Student: The target is Protein TonB from Flavobacterium: MKHVFLFLMFLATTAIFAQDENFPVEETVYRDSIVDVQPEFPGGIDEFYKFFYAQFKKPNVPSFVDKIMLSFVVEKDGSIDDVRIVHDAGFGTADQAVEIVRQSPRWTPGSKDGQPVRVLHTLPIAVVTED

The starting design is a 68-residue minibinder: MEFKKASKEEAEELVKKAKEGKLKFKSAKDLGGDMIILKYEDEELKIFFVYLKTNGKWKPTVVLVSNN

Backbone model:
């Protein structure tokens, strides 16, 4: 009885090792500096700024001029993931910018050697307010 | 009043007005060496010209406008 159980456990472990192709591998995220074609908002950067500033609400604070810097992954299907704040202009502006970017339509993915790839994209956004 | 993106045609006209001295320069702000924002105005508008540094050169990106 004990030897049969140990033998069956041994067979189970050998079957698991035969499935090394099932070992999880996270796909590479490329920096935008090394891709052949950069990811792009549909219609280009002008359409992105139109989309962004149509929704952006200035904070109720003294006037200032600053920037927000976001980074995010543009997936191979153009979806946006892992949105992070690299630089915050303050007053809740970066959090608002994150939400606006998360509501993007699908982007055109970046490519390398003719294939769509995951790209870490960095996006500077001007924040201007006047009282 | 919120600032909004100027159209391509409006942006070109505003750049022309700035070059001709028809807008009052108010300020220039360098944001970390990679973005410069130029503020101009006239009696009706406040205008921000936004430039990004790409490959060592300043390139225009967007013009933001608001009524006074």
């Amino acid at each position: 009885m004990k030897h049969v159980f140990l033998f069956l456990m041994f067979l189970a472990t050998t079957a698991i090792f035969a499935q090394d192709e099932n070992f999880p591998v996270e796909e590479t995220v490329y920096r935008d500096s090394i891709v052949d074609v950069q990811p792009e908002f549909p219609g280009g950067i002008d359409e992105f700024y139109k989309f962004f500033y149509a929704q952006f609400k200035k904070p109720n604070v003294p006037s200032f001029v600053d920037k927000i810097m976001l980074s995010f992954v543009v997936e191979k299907d153009g979806s946006i993931d892992d949105v992070r704040i690299v630089h915050d202009a303050g007053f809740g502006t970066a959090d608002q910018a994150v939400e606006i970017v998360r509501q993007s339509p699908r982007w055109t993915p970046g490519s390398k050697d003719g294939q769509p790839v995951r790209v870490l994209h960095t996006l500077p956004i001007a924040v201007v307010t006047e009282d | 009043m919120e600032f909004k993106k100027a159209s391509k045609e409006e942006a070109e006209e505003l750049v022309k007005k700035a070059k001709e001295g028809k807008l009052k320069f108010k300020s220039a702000k360098d944001l970390g060496g990679d973005m410069i924002i130029l503020k101009y105005e006239d009696e009706e508008l406040k205008i921000f010209f936004v430039y990004l540094k790409t490959n060592g050169k300043w390139k225009p990106t967007v013009v933001l406008v608001s009524n006074n």

Tutor: All the structures here are computer models, and every binding effect is predicted from them rather than measured.

Student: The binder's E2 rests against target K58, and its K39 forms a salt bridge with target E130. Is E2N with K39N predicted to make it stickier?

Tutor: No, about equally sticky, so we keep the starting design. N2 hydrogen-bonds to the backbone of target K58, and N39 to target E130. Neutral polar contacts may be adequate substitutes here.

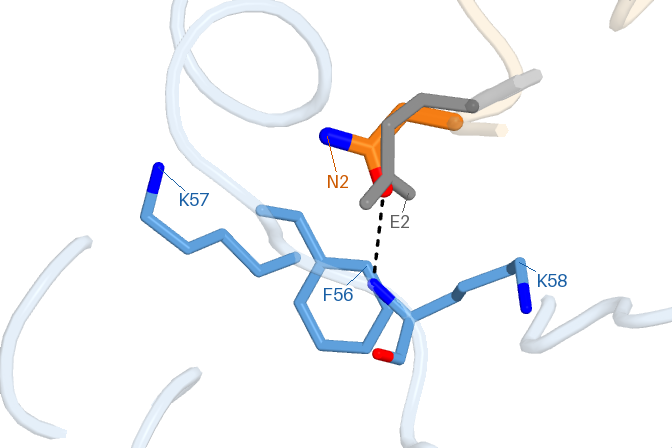
E2N near target F56, K57 and K58, with the old side chain gray, the new one orange and target residues blue. The close-ups each come from a single predicted structure, whose polar contacts are dashed; a bond that most other predictions lack is treated as absent in the text.

Student: Binder M1 grazes target K58, while strand residue F48 lies against target V65, V128 and E130. Does an M1L, F48K candidate hold on as well in the model?

Tutor: No, far less well, and it has no reliable bound position. A lysine charge between hydrophobic valines is the likelier cause, though the substitutions come together.

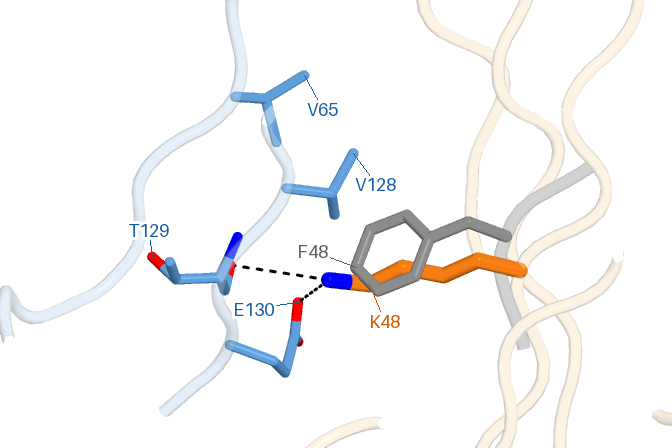
F48K with target V65, V128, T129 and E130.

Student: Binder L52 leans on target P124. Could you check whether L52G gives the target a stronger predicted partner?

Tutor: No, a roughly equivalent one, and it is not adopted. Glycine makes no lasting contact, suggesting that the leucine's packing contributes little here.

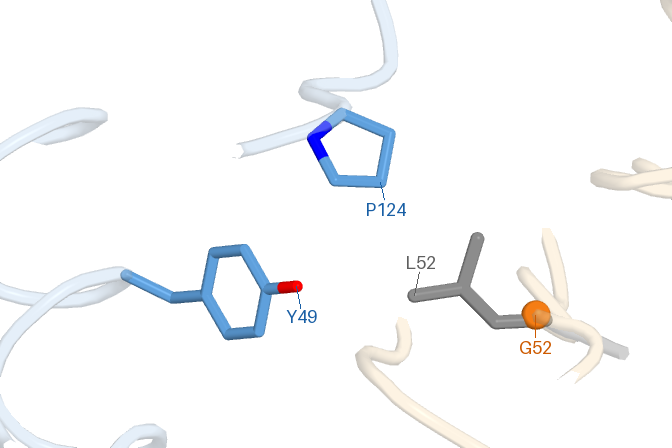
L52G with target Y49 and P124.

Student: K5, in a binder loop, touches D46, Y49 and K50 on a target helix. Does K5L compromise predicted binding?

Tutor: No, it's an improvement and becomes the working design. L5 sits against target Y49, K50 and Y53, and binder M35 gains contact with target I125. Leucine probably suits the tyrosine rings, and it removes a positive charge beside target K50.

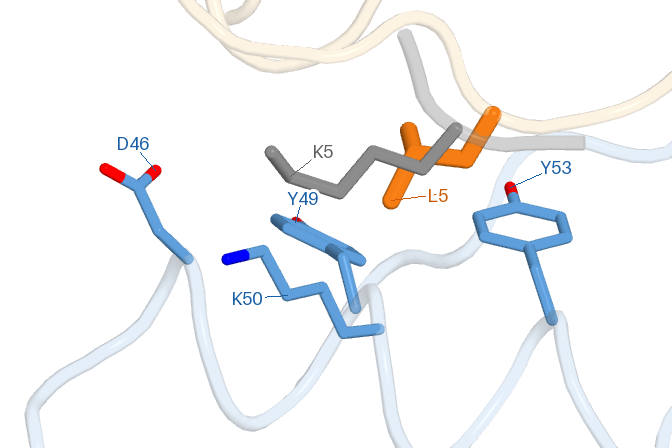
K5L with target D46, Y49, K50 and Y53.

Student: Binder F3 contacts target V128, T129 and E130, and binder V50 meets target A126. If I introduce F3R and V50W, does predicted binding go down?

Tutor: Yes, it drops sharply, with no convincing complex. Arginine may be a poor replacement for the ring, or tryptophan may not fit in valine's space.

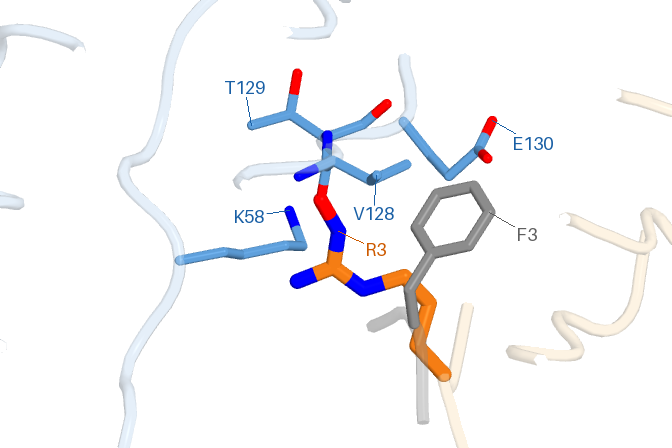
F3R with target K58, V128, T129 and E130.

Student: With F3 on that same stretch and L52 on target P124, is predicted binding preserved, improved or reduced following F3E and L52D?

Tutor: Greatly reduced, and the binder's placement is uncertain. Binder E3 could repel target E130. Losing leucine is tolerated in L52G, but adding a charge there could carry its own cost.

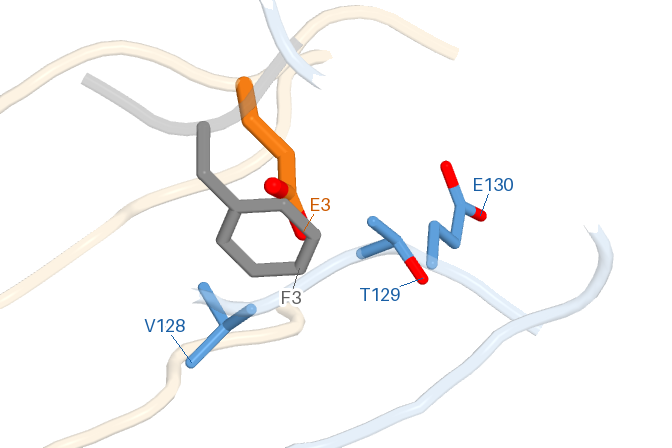
F3E, overlaid on the earlier design's pose, with target V128, T129 and E130.

Student: Binder strand residue L64 touches target Y53 and V128. Does L64F make the modelled binder stickier?

Tutor: No, about equally sticky, so the working design keeps leucine. Phenylalanine meets the same partners, and the site seems to accept either hydrophobic shape.

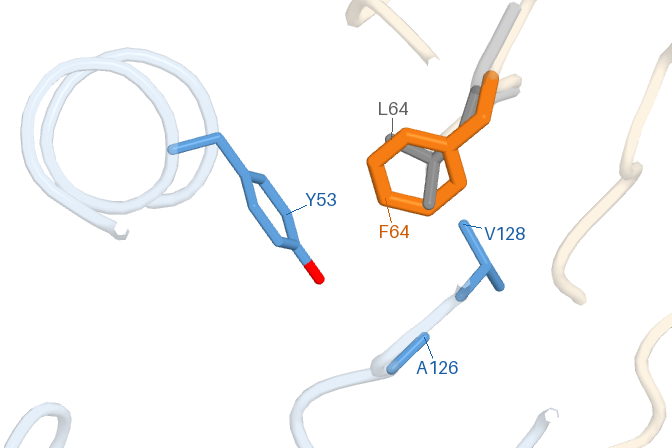
L64F with target Y53, A126 and V128.

Student: Binder M35 nestles against target K67, P124, I125 and A126. Is the M35W candidate expected to hold on as well as before?

Tutor: No, much less well, with no trustworthy docking. Flexible methionine can probably follow a surface that a broad, rigid ring cannot.

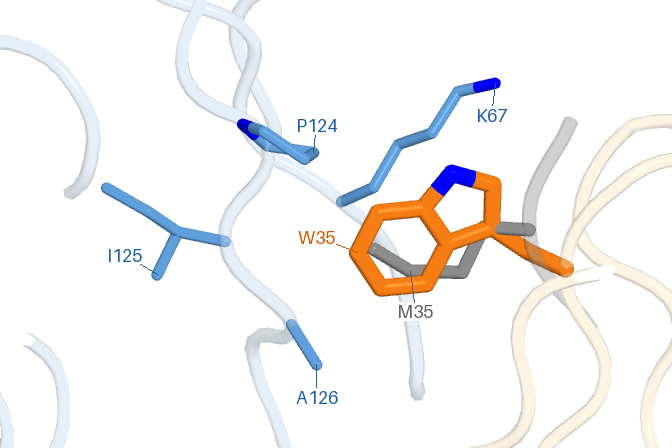
M35W with target K67, P124, I125 and A126.

Student: Binder K46 forms a salt bridge with target E130, and L64 still meets target Y53 and V128. Would K46H with L64V give a stronger predicted partner?

Tutor: No, a weaker one. H46 touches target E130 without the salt bridge, while V64 keeps leucine's partners. Binder L5 trades target Y53 for D46, and binder M35 loses target I125. The smaller valine may loosen the packing, but neither substitution is isolated.

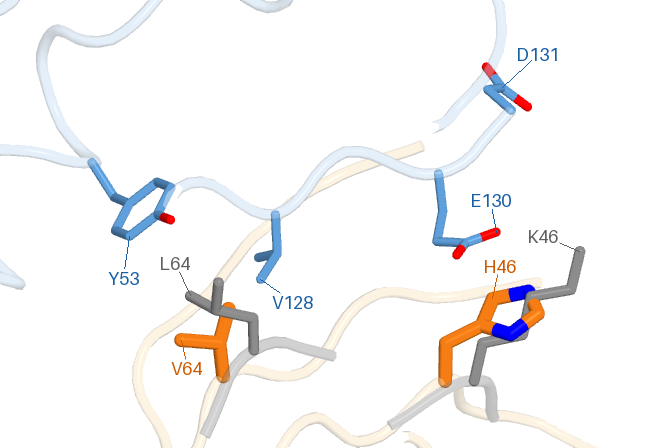
L64V and K46H with target Y53, V128, E130 and D131.

Student: Binder loop residue G33 has no regular target contact, and K46 has its bridge to target E130. Does G33D with K46H compromise predicted binding?

Tutor: No, it's a large improvement and the new working design. H46 hydrogen-bonds to target E130, binder M1 gains a backbone-to-backbone hydrogen bond with that same residue, and binder L52 reaches target Y49. D33 makes no steady contact. It might stabilize its loop, but the credit belongs to the pair.

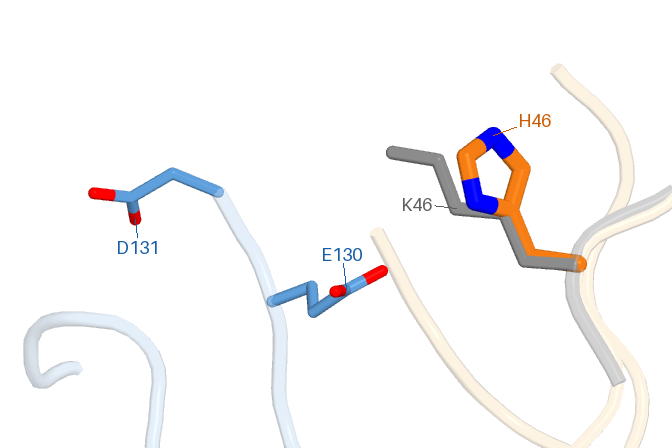
K46H with target E130 and D131.

Student: Binder K29 touches target V65 and hydrogen-bonds to its backbone, while V50 sits on target A126. If I introduce K29L and V50K, does modelled binding go down?

Tutor: Yes, steeply, leaving no dependable bound arrangement. Leucine's side chain cannot hydrogen-bond, and lysine brings charge to a small nonpolar contact. Either could be responsible.

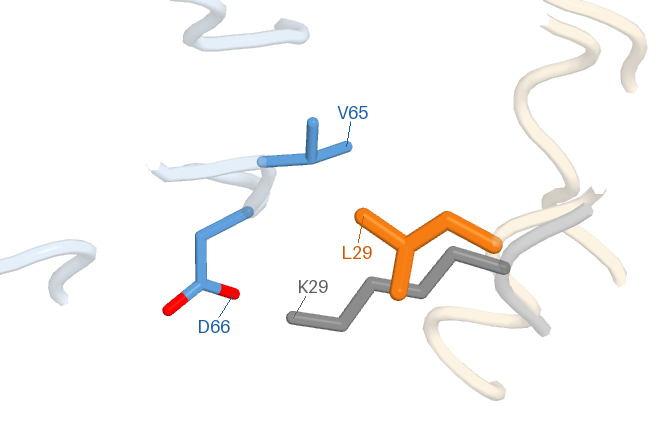
K29L, overlaid on the earlier design's pose, with target V65 and D66.

Student: K8, on the binder's helix, only brushes target D46, and L64 lies on target Y53 and V128. Is predicted binding preserved, improved or reduced following K8R and L64F?

Tutor: Improved, and both enter the working design. R8 forms a salt bridge with target D46, and F64 keeps leucine's partners. Binder T61 gains target I45, while binder F3 loses target V128 and T129. L64F alone is neutral in an earlier background, so arginine's longer reach plausibly helps.

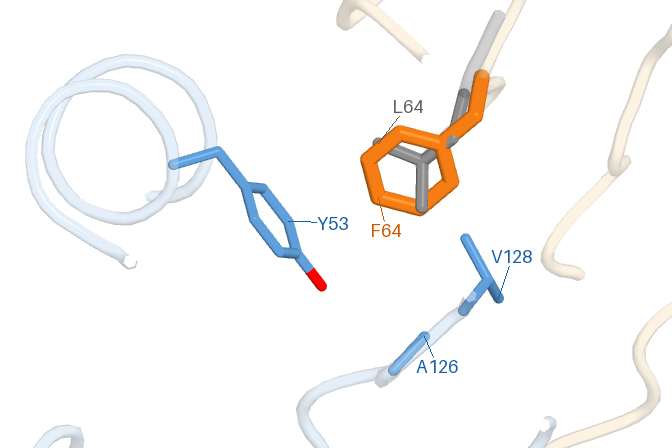
L64F with target Y53, A126 and V128.

Student: Binder E2 now just skims target K58, and R8 pairs with target D46. Do E2I and R8F make the binder stickier in the model?

Tutor: No, far less sticky. I2 has no stable contact, F8 hardly reaches target D46, and binder M1 loses its backbone bond to target E130. Losing the salt bridge probably contributes, since phenylalanine cannot pair with a charge.

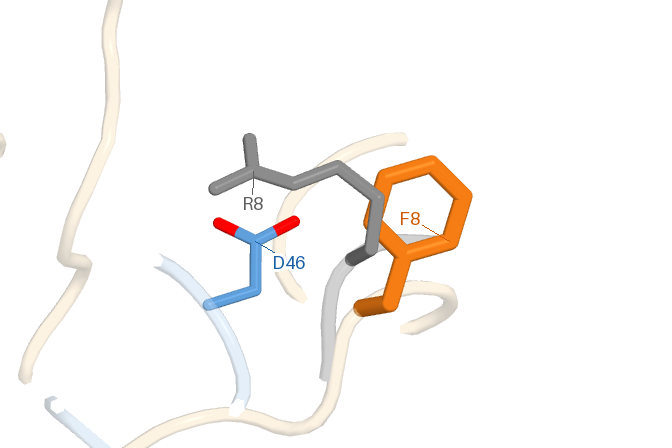
R8F with target D46.

Student: Binder Y51 makes no consistent target contact, and F64 rests on target Y53 and V128. Does a Y51P, F64Y candidate hold on as well in the prediction?

Tutor: No, far less well, and no credible pose emerges. Proline lacks the backbone NH used in strand pairing and may disrupt the binder's sheet. Tyrosine's added hydroxyl could also fit poorly.

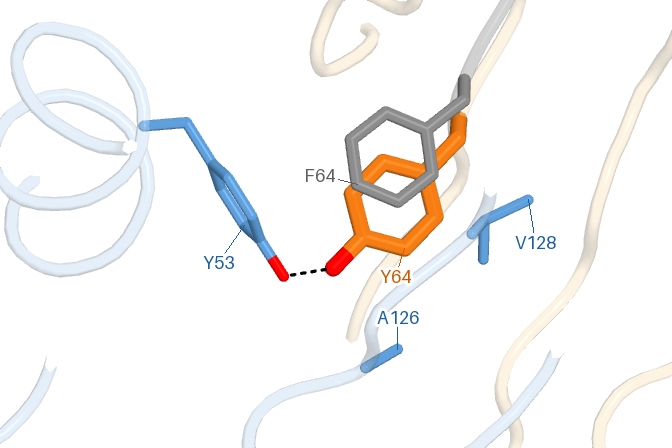
F64Y with target Y53, A126 and V128.

Student: Binder D34 forms a salt bridge with target K67 and touches P124, while E2 skims target K58. Would E2R with D34H give a stronger predicted partner?

Tutor: No, a much weaker one. Neither new residue keeps a steady contact. Binder D33 takes over the bridge to target K67 and touches M69, apparently without compensating. The loop may have shifted unfavorably, or binder R2 may be repelled by target K58.

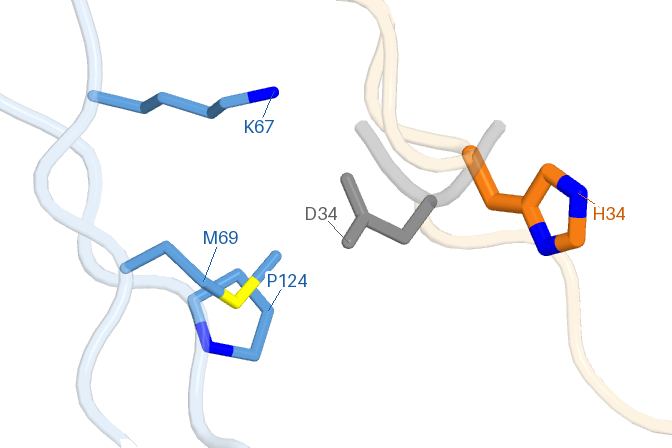
D34H with target K67, M69 and P124.

Student: Binder G32 is only just in reach of target K67, and F64 meets target Y53 and V128. Does G32T with F64L compromise predicted binding?

Tutor: Yes, severely, and the model cannot place the binder with confidence. Leucine serves at 64 in earlier designs, so suspicion falls on G32T. That position may need glycine's small size or backbone freedom.

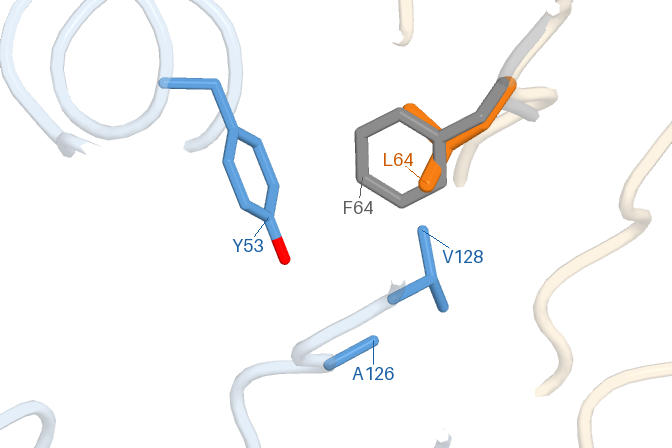
F64L, overlaid on the earlier design's pose, with target Y53, A126 and V128.

Student: Binder R8 bridges to target D46, whereas strand residue P60 has no persistent contact. If I introduce R8K and P60L, does computed binding go down?

Tutor: Yes, it drops a long way. Neither new residue engages the target steadily, and binder M1's backbone bond to target E130 disappears. Positive charge alone seems insufficient for the bridge, though replacing proline may also alter the binder's shape.

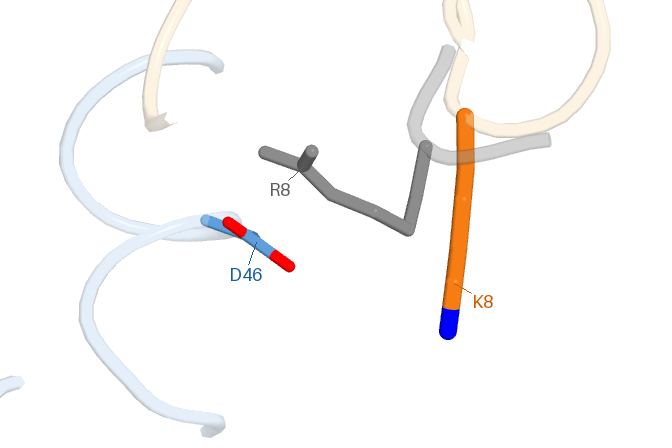
R8K with target D46.

Student: Starting again from R8 on target D46 and F64 on target Y53 and V128, is predicted binding preserved, improved or reduced following R8Y and F64E?

Tutor: Greatly reduced. Y8 only grazes target D46. E64 stays on target V128 but leaves Y53, forming a salt bridge with target K58. Binder I37 gains target V128, and binder M1 loses its backbone bond. The new charge pair apparently cannot repay the lost bridge and aromatic packing.

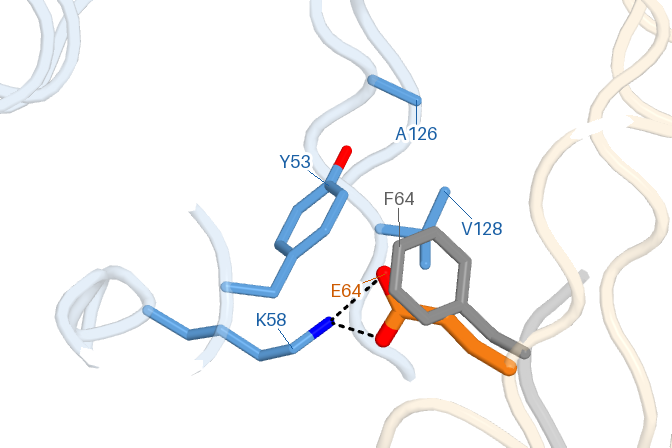
F64E with target Y53, K58, A126 and V128.

Student: Does F64N alone, replacing the ring against target Y53 and V128, make the binder stickier in the model?

Tutor: No, far less sticky. N64 has no lasting contact, and binder M1 again loses its backbone bond, although binder F3 regains target V128. This single substitution supports the inference that 64 needs hydrophobic bulk.

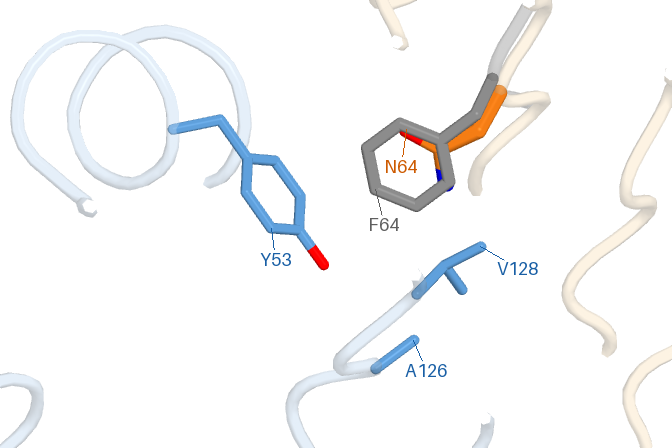
F64N with target Y53, A126 and V128.

Student: Which design comes out best overall?

Tutor: The working design with K5L, K8R, G33D, K46H and L64F. It is predicted to bind far better than the start, with a confidently modelled interface: MEFKLASREEAEELVKKAKEGKLKFKSAKDLGDDMIILKYEDEELHIFFVYLKTNGKWKPTVVFVSNN

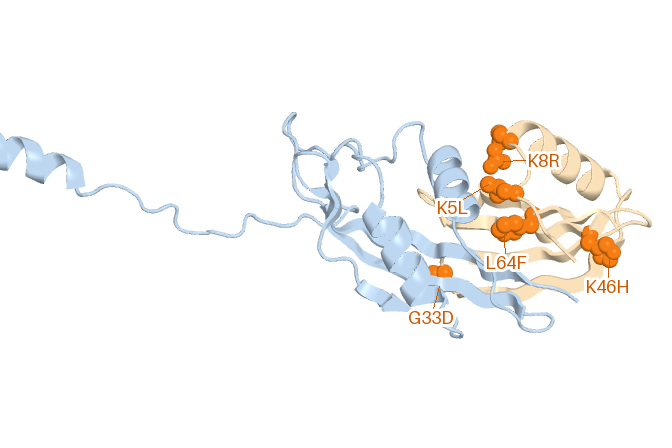
The final complex, with the target pale blue, the binder pale orange and the side chains that differ from the start as orange spheres.

Student: What does this target want from a binder?

Tutor: The predictions favor a hydrophobic center with polar contacts around it. Against target Y53, they favor leucine at binder position 5 and phenylalanine or leucine at 64. Flexible M35 suits target P124 to A126. Binder F48 and V50 cover target V65, V128 and A126, though their replacements appear only in pairs.

Around that center, the best model has binder R8 paired with target D46, D34 with target K67 and K39 with target E130, where asparagine also seems acceptable. Binder K29, L31 and M1 hydrogen-bond to the target's backbone. D33 and H46 are favored together, although neither has a steady contact in the final model.

The predictions argue against tryptophan at 35 and asparagine at 64. Less certainly, because the evidence comes from paired substitutions, they disfavor charge at 3, 48, 50 or 64, replacing R8 or D34, and strand substitutions such as G32T and Y51P.